The target was a bacterial acylphosphatase.

Target sequence: MTFKRWKLIISGRVQGVYYRASAQAQANELGIVGYTRNLADGNVEIVAEGNENQLKKLESWCREGPPAASVNSVEVEKQDVTGEFASFGIRR

Starting binder sequence: MEKEKLIELAEIVTKYSKIAKEIYKHFLEDAIEGRLNEEEVIAAFSVILSIKNLSEEDREKVKEIAKEFLELLRKGKIDKEIAKEVLEKLEKLQ

Predicted complex (target, then binder):
């Protein structure tokens, strides 16, 4: 099982709708570690480490988001694994 | 709002969904810190109402609790101490 690292930038109406809390819950269910935070431009950032199947499932959820969100796009940047995370956190 | 209703919601989310339980935890934290607006209440309850297999009885209880919470929020009457007590109980439920 090969660990991968993806950075996801989610745009749309995605702040103030429990996107980060829902993403954390999804990541925990999938076994993904990393973090999510709100960006100053209104987007949400997710940095996630897990296997490719886990990360594909997280990306798929991100394109839908929680019920109150309106997701316009999800941009994925694949990065080198660092192994720095022990859990999936919310950063301010 | 009666503390017992908010505890009932804690029992409902714990019974059905780890995801909804985590959302309710964050929601109570926001209530304690005075960070809620109407959009955020609607958003949190929309996650809870999306629970698969939520019984018809529990769905109606969740809807009633959401309406009462919104009324209290509009009046500036959210009781932060009740929210703290409910959060403590939520964290102990299995």
């Amino acid at each position: 099982m090969t660990f991968k690292r993806w950075k996801l930038i989610i745009s749309g109406r995605v702040q103030g709708v429990y996107y980060r809390a829902s993403a954390q819950a999804q990541a925990n269910e999938l076994g993904i570690v990393g973090y999510t935070r709100n960006l100053a431009d209104g987007n949400v950032e997710i940095v996630a480490e897990g296997n490719e199947n886990q990360l594909k499932k997280l990306e798929s959820w991100c394109r839908e988001g929680p019920p109150a969100a309106s997701v316009n796009s999800v941009e994925v940047e694949k990065q080198d694994v660092t192994g720095e995370f022990a859990s999936f956190g919310i950063r301010r | 709002m009666e503390k017992e209703k908010l505890i009932e919601l804690a029992e409902i989310v714990t019974k059905y969904s780890k995801i909804a339980k985590e959302i309710y935890k964050h929601f109570l934290e926001d209530a304690i810190e005075g960070r809620l607006n109407e959009e955020e209440v609607i958003a949190a309850f929309s996650v809870i109402l999306s629970i698969k297999n939520l019984s018809e009885e529990d769905r109606e209880k969740v809807k009633e609790i959401a309406k009462e919470f919104l009324e209290l929020l509009r009046k500036g009457k959210i009781d932060k101490e009740i929210a703290k007590e409910v959060l403590e109980k939520l964290e102990k439920l299995q």

Every structure and outcome described here came from computational prediction, and none was confirmed by experiment.

Trial 1 made the change H26E in the binder's second helix, and predicted engagement of the target fell sharply relative to the starting design. The histidine had rested against the target's Y18 and A21 while hydrogen-bonding to its Q24. With glutamate, the binder could not be placed reliably on the target. A flexible, negatively charged side chain was probably a poor substitute for a ring that offered both a flat surface and a polar partner. The starting design remained the incumbent, the best design so far.

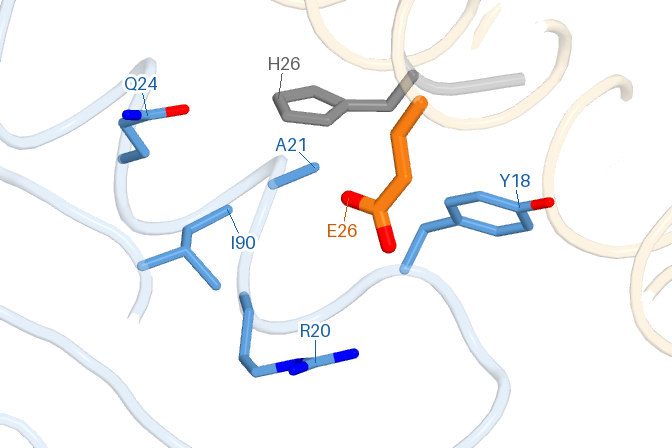
H26E is shown with target residues Y18, R20, A21, Q24 and I90, with the old side chain in gray, the new one in orange and the target's residues in blue. The close-ups each come from a single predicted structure, whose polar contacts are dashed; only those that persist from model to model count as bonds in the text.

Trial 2 tried F27Y, one position along, and the binder ended up with weaker predicted binding than the incumbent. Both rings lay against the target's Y18, so the contacts did not explain the loss. The added hydroxyl may have been awkward to accommodate without a hydrogen-bond partner. F27 was retained.

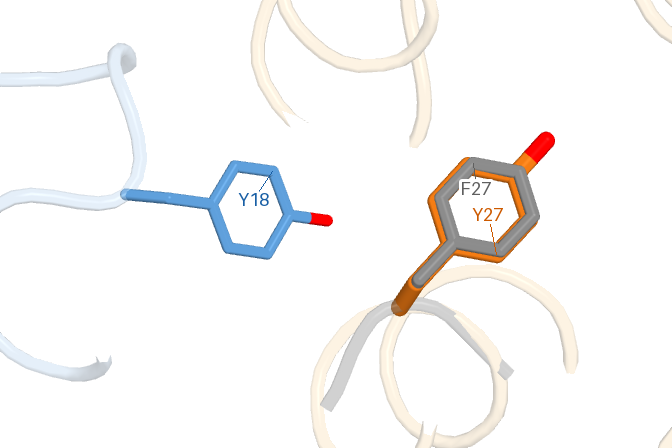
F27Y is shown beside the target's Y18.

Trial 3 combined A44F and S46E in the binder's third helix, and the pair probably improved binding, according to the prediction. Position 44 still met the target's Y18, now with an aromatic ring that could cover more of the tyrosine than a methyl group could. S46 had sat against the target's P67, whereas E46 only grazed P67 and A68. Elsewhere, the binder's E22 gained a hydrogen bond to the target's N28. Better burial of Y18 was a plausible explanation, but neither change was tested alone. Both passed into the new incumbent.

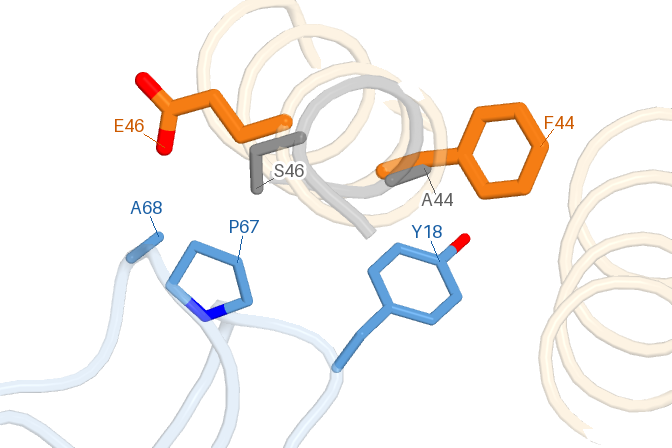
S46E and A44F are shown with target residues Y18, P67 and A68.

Trial 4 introduced R35W and S50W, and their predicted effect on binding was strongly negative. R35, in a binder loop, had been close to the like charge of the target's R92, while S50 in the third helix had brushed the target's P67. The variant gave no dependable model of the complex. Removing a repulsion might have been useful, but any benefit was hidden, perhaps because one or both tryptophans were too bulky. Neither was kept.

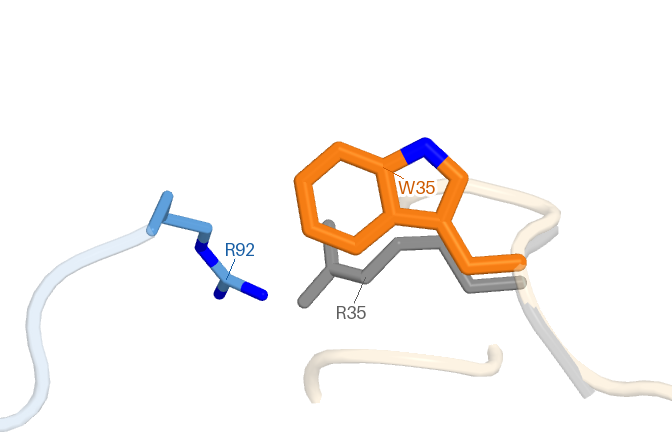
R35W is shown near the target's R92.

Trial 5 placed D30P in the second helix, and computed engagement dropped far below the incumbent's. The aspartate had hydrogen-bonded to the target's Y18, while proline made no lasting contact with the target. The binder also lost the bond from E22 to the target's N28 and the contact from E40 to the target's G16, and its R35 no longer lay near R92. Proline cannot replace that hydrogen bond and tends to distort helices, which could account for such widespread effects. D30 stayed.

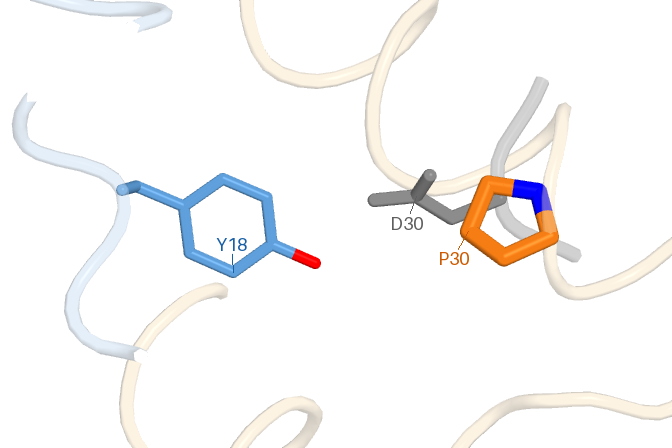
D30P is shown beside the target's Y18.

Trial 6 paired I23M in the second helix with E40Q in the third, leaving a binder predicted to bind much more weakly. I23 had nestled against the target's S22, and E40 against its G16. No trustworthy arrangement emerged for the variant. Methionine is longer and more flexible than isoleucine, and glutamine removes a charge, but the trial could not separate these effects. Both changes were dropped.

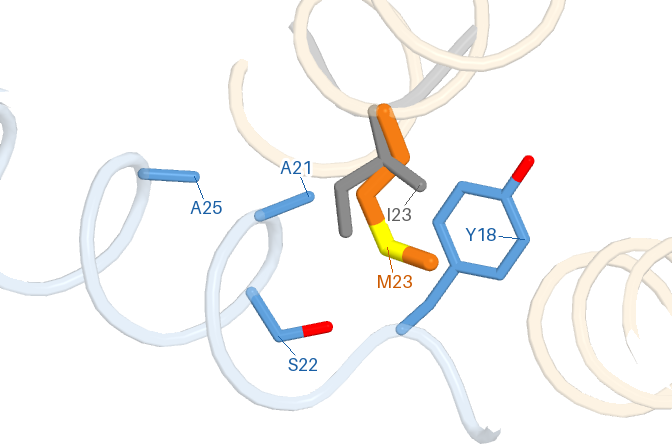
I23M is shown with target residues Y18, A21, S22 and A25, with the variant laid onto the earlier design's pose.

Trial 7 made the single change E22Q in the second helix, and the prediction was that it improved binding. The glutamate had lain against the target's A25 and hydrogen-bonded to its N28. Glutamine preserved these contacts and added a hydrogen bond to the target's E29, against which the binder's K18 and I19 now also settled. The likely reason was that an amide can donate a hydrogen bond to a carboxylate, where a second carboxylate would be repelled. This variant became the incumbent.

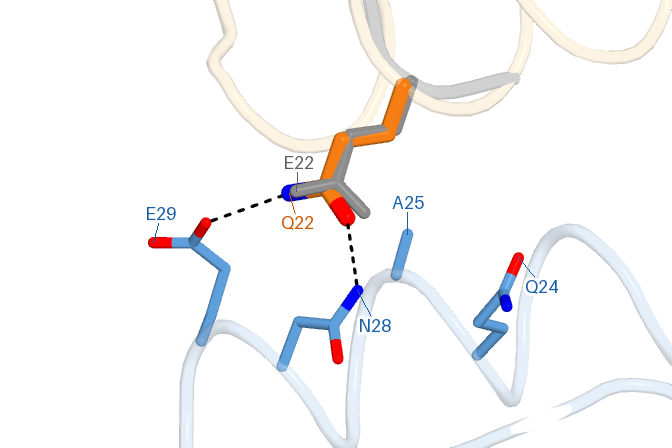
E22Q is shown with target residues Q24, A25, N28 and E29.

Trial 8 made E46A and V47T in the third helix, with a large negative effect on modelled binding. E46 had grazed the target's P67 and A68, and alanine kept only a faint contact with P67. V47 had lightly touched the target's S22, P66 and P67, while threonine sat more firmly against P67 alone. These small shifts did not explain so large a loss, although a hydroxyl may have suited the nonpolar proline rings poorly. The incumbent was unchanged.

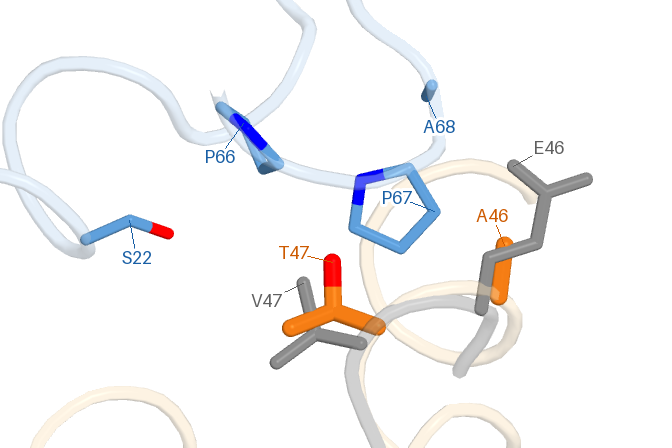
V47T and E46A are shown with target residues S22, P66, P67 and A68.

Trial 9 tested E39D and V47I in the same helix, and predicted engagement rose above the incumbent's. E39 had formed a salt bridge with the target's R13 in the starting design, but by now it only skimmed the target's G16, and aspartate made no persistent contact. Isoleucine turned valine's glancing contacts with the target's P66 and P67 into close packing. Its extra carbon plausibly filled a gap beside the prolines, though a contribution from E39D could not be excluded. Both changes were carried forward.

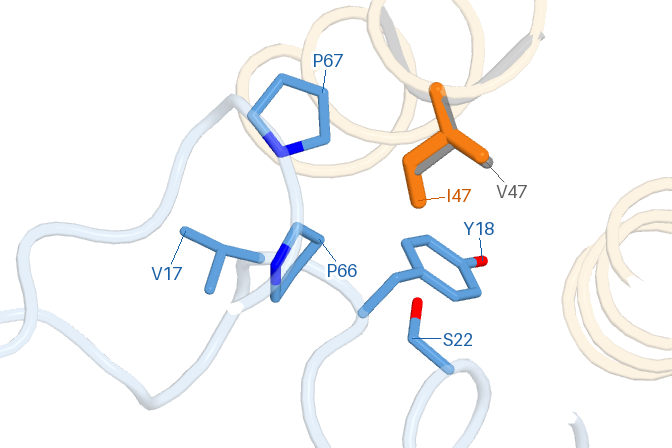
V47I is shown with target residues V17, Y18, S22, P66 and P67.

Trial 10 brought Q22M and H26F into the second helix, and the binder came out far worse in predicted binding. Methionine stayed against the target's A25 but gave up the hydrogen bonds to N28 and E29. Phenylalanine kept histidine's contact with the target's A21 and reached Y18 and I90, but could not bond to Q24. The binder's I23 gained contact with the target's Y18 and A21, while its K18 and I19 left E29. The added nonpolar contact apparently did not make up for the lost polar interactions, and the pair was discarded.

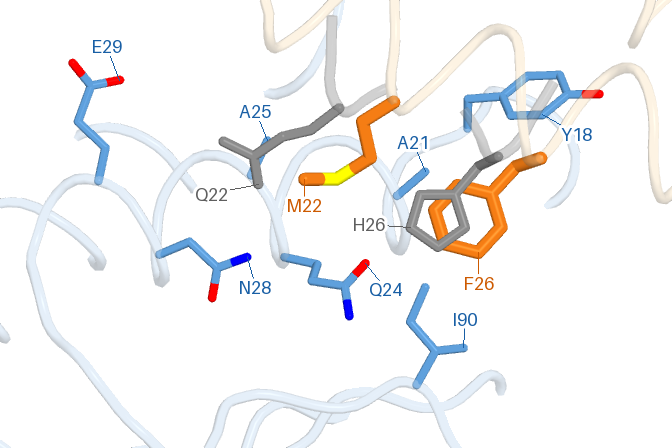
H26F and Q22M are shown with target residues Y18, A21, Q24, A25, N28, E29 and I90.

Trial 11 combined Q22K with K89Y, which together were predicted to impair binding severely. Position 89, in the fifth helix, had no sustained target contact either way. Lysine at 22 might have paired with the target's E29, yet it only brushed N28 and E29, losing glutamine's hydrogen bonds and its contact with A25. The binder's K18 also left E29, while its I23 gained the target's Y18 and A21. Opposite charge seemed no substitute for a well-placed amide, though K89Y could have acted indirectly. Neither change was adopted.

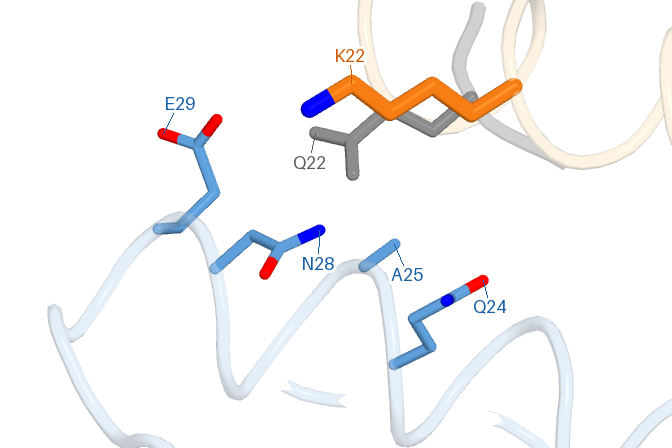
Q22K is shown with target residues Q24, A25, N28 and E29.

Trial 12 introduced D30H and F44Y, and the expected effect on binding was heavily negative. Both original residues had engaged the target's Y18, D30 through a hydrogen bond and F44 through packing. The variant's position on the target was left unresolved. Replacing a small hydrogen-bond acceptor with a ring, or adding a hydroxyl to F44, may have disturbed the fit around that tyrosine. The incumbent stood.

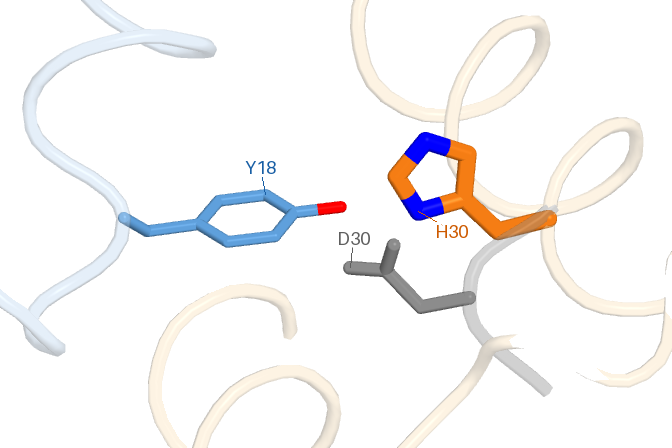
D30H is shown beside the target's Y18.

Trial 13 made K18M and I23V in the second helix, and computed engagement was comparable to the incumbent's. The binder's K18 had leaned on the target's E29, which methionine scarcely reached. Valine kept isoleucine's contact with the target's S22 and added Y18 and A21, while the binder's I19 gained contact with the target's Q26. A smaller branched residue seemed tolerable at 23, although a gain and a loss might have cancelled. With no clear advantage, the changes were not kept.

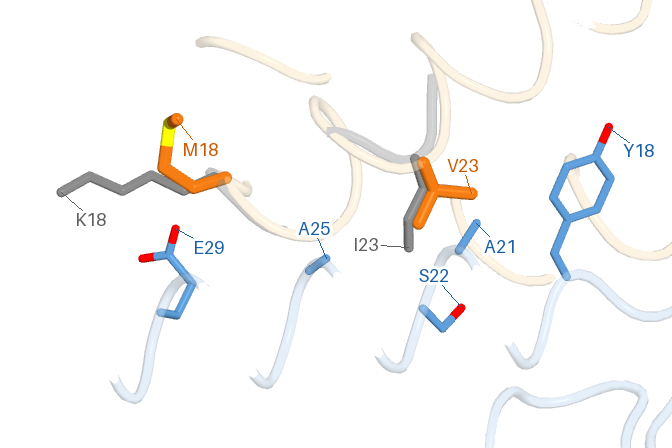
I23V and K18M are shown with target residues Y18, A21, S22, A25 and E29.

Trial 14 shortened two third-helix residues with E40D and E46D, and the binder was left with much poorer predicted binding. E40 had fitted against the target's G16, whereas aspartate only skimmed G16 and Y18. Position 46 lost its faint contact with the target's A68 and still grazed P67. The binder's F27 came away from the target's Y18, although I47 gained contact with it. Charge was preserved, so shorter reach or aspartate's weaker preference for helices may have been responsible. Both glutamates stayed.

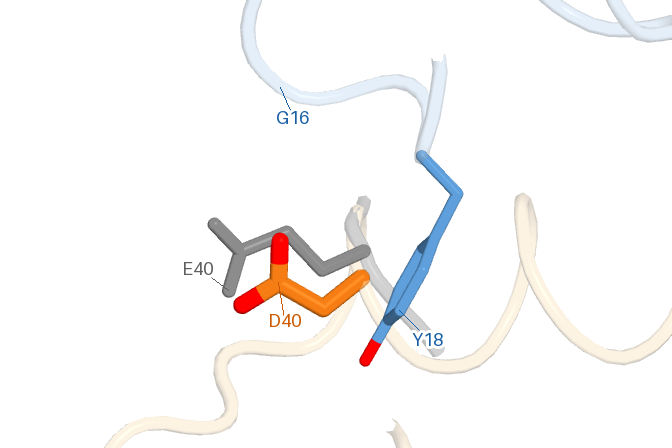
E40D is shown with target residues G16 and Y18.

Trial 15 tried F27M in the second helix with F44A in the third, and in the model they greatly impaired binding. Both phenylalanines had pressed against the target's Y18. Alanine still met it, but methionine hardly did. The binder's H26 and E40 gained contact with Y18, and I23 with the target's A21. Meanwhile, the binder's Q22 lost its hydrogen bonds to the target's N28 and E29, and K18 left E29. Removing both rings appeared to shift the binder across the site, so the pair was rejected.

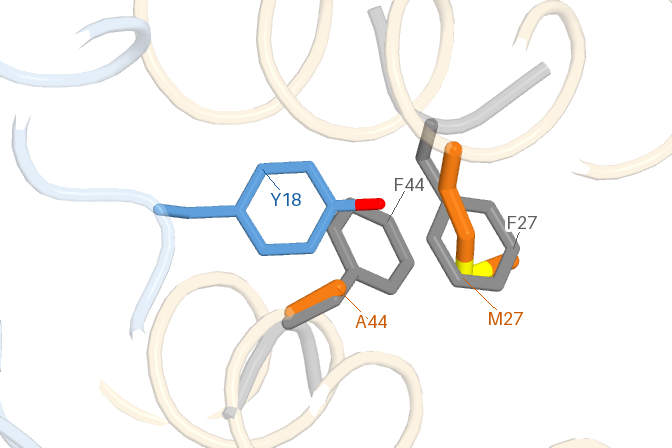
F44A and F27M are shown around the target's Y18.

Trial 16 paired H26Q with I47L, and the computed effect on binding was sharply negative. Glutamine lay against the target's Y18 instead of A21 and, despite being polar, did not reproduce histidine's bond to Q24. Leucine kept the target's P67 but lost P66, suggesting that branching mattered as well as size. The binder's I23 gained the target's Y18, but its K18 left E29, and its Q22 lost both A25 and the bond to E29. Either change could have driven the decline, and neither was retained.

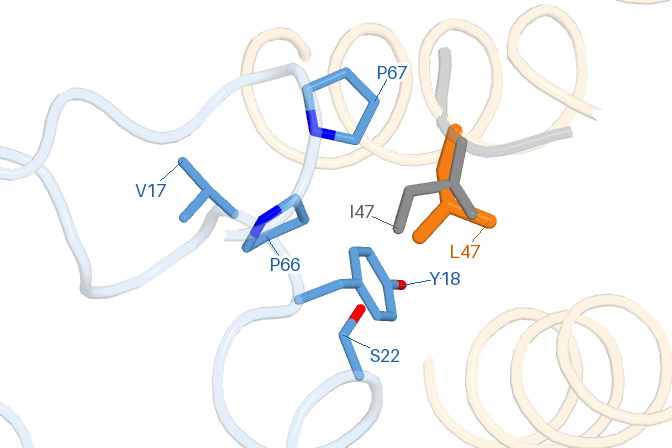
I47L is shown with target residues V17, Y18, S22, P66 and P67.

Trial 17 made I23Y alone, and predicted engagement fell far short of the incumbent's. Isoleucine had sat against the target's S22, while the tyrosine variant could not be positioned with any certainty. Taken with the methionine and valine variants, this suggested that the space against the target's helix accommodated only compact side chains. I23 remained.

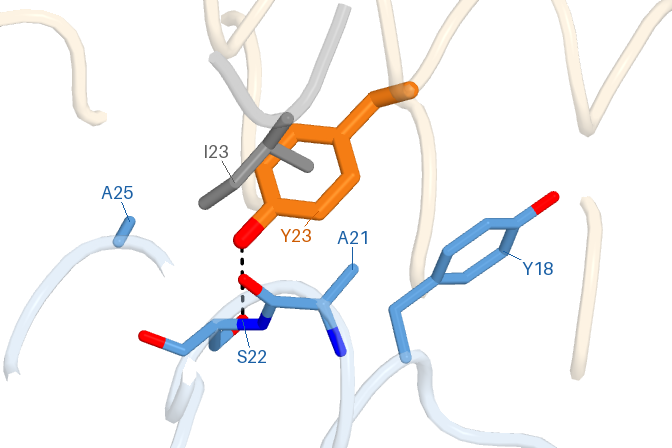
I23Y is shown with target residues Y18, A21, S22 and A25.

Trial 18 combined D30L and I47W, and the binder ended up much weaker in modelled binding. D30 had bonded to the target's Y18, and I47 had fitted against its P66 and P67. No reliable complex was obtained. Leucine's side chain cannot hydrogen-bond, and tryptophan may have overfilled the space beside the prolines, so either was a plausible cause. Both were set aside.

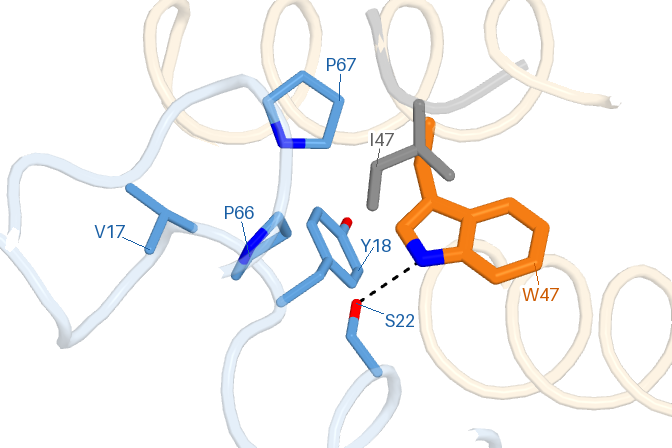
I47W is shown with target residues V17, Y18, S22, P66 and P67.

Trial 19 made H26Y together with L36R, which the prediction indicated would impair binding considerably. Position 36, in a binder loop, only grazed the target's Y18 before and after. Tyrosine at 26, like phenylalanine, covered the target's Y18, A21 and I90 but lacked the bond to Q24. The binder's I23 gained the target's Y18 and A25, and I47 also reached Y18. Losing the Q24 bond again accompanied a poor result despite the extra packing, although the new charge at 36 may have contributed. The incumbent was kept.

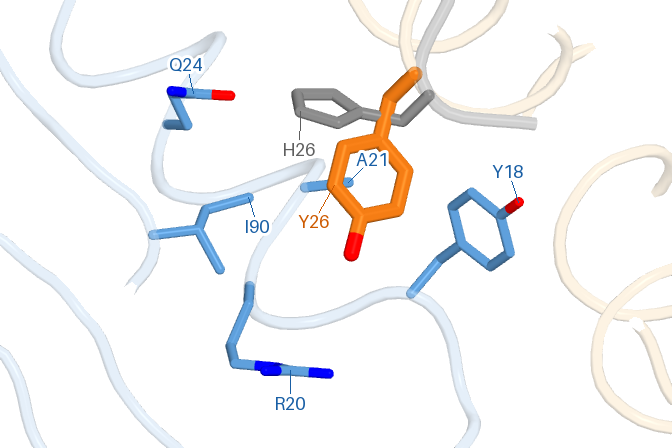
H26Y is shown with target residues Y18, R20, A21, Q24 and I90.

The best design overall came from trial 9 and carried E22Q, E39D, A44F, S46E and V47I. It was predicted to bind far better than the starting design, and its interface was modelled with confidence.

Final binder sequence: MEKEKLIELAEIVTKYSKIAKQIYKHFLEDAIEGRLNEDEVIAFFEIILSIKNLSEEDREKVKEIAKEFLELLRKGKIDKEIAKEVLEKLEKLQ

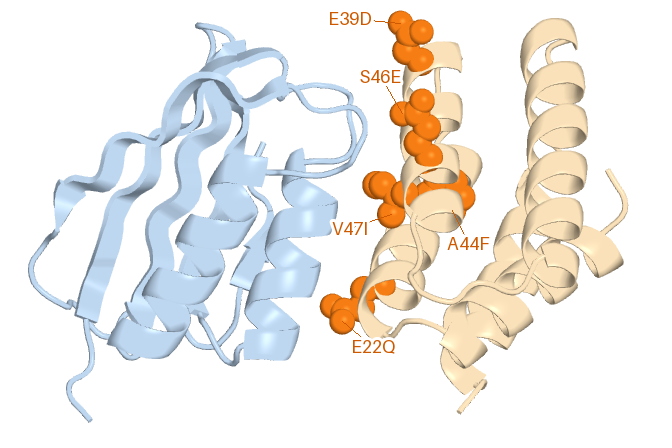
The whole final complex is shown with the target in pale blue, the binder in pale orange and the side chains that differ from the start as orange spheres.

The predictions favored a binder that surrounded the target's Y18 with phenylalanines at 27 and 44 and a hydrogen-bonding aspartate at 30. Along the target's helix, they favored histidine at binder position 26, bonded to Q24, and a neutral glutamine at 22, bonded to N28 and E29. The binder's K18 and I19 supported this patch, and position 23 suited a compact branched residue against the target's S22. On the third helix, the preferred design placed isoleucine at 47 against the target's P66 and P67, E40 against its G16 and A43 against its V17. Several of these preferences rested on paired changes and were correspondingly less certain.

The predictions argued against glutamate at binder position 26, tyrosine at 23 or 27 and proline at 30. Less directly, they argued against introducing tryptophans near the target's prolines, shortening the third helix's glutamates at 40 and 46, and trading hydrogen bonds for more nonpolar contact. The like-charge approach between the binder's R35 and the target's R92 remained, and whether a gentler change could usefully relieve it was untested.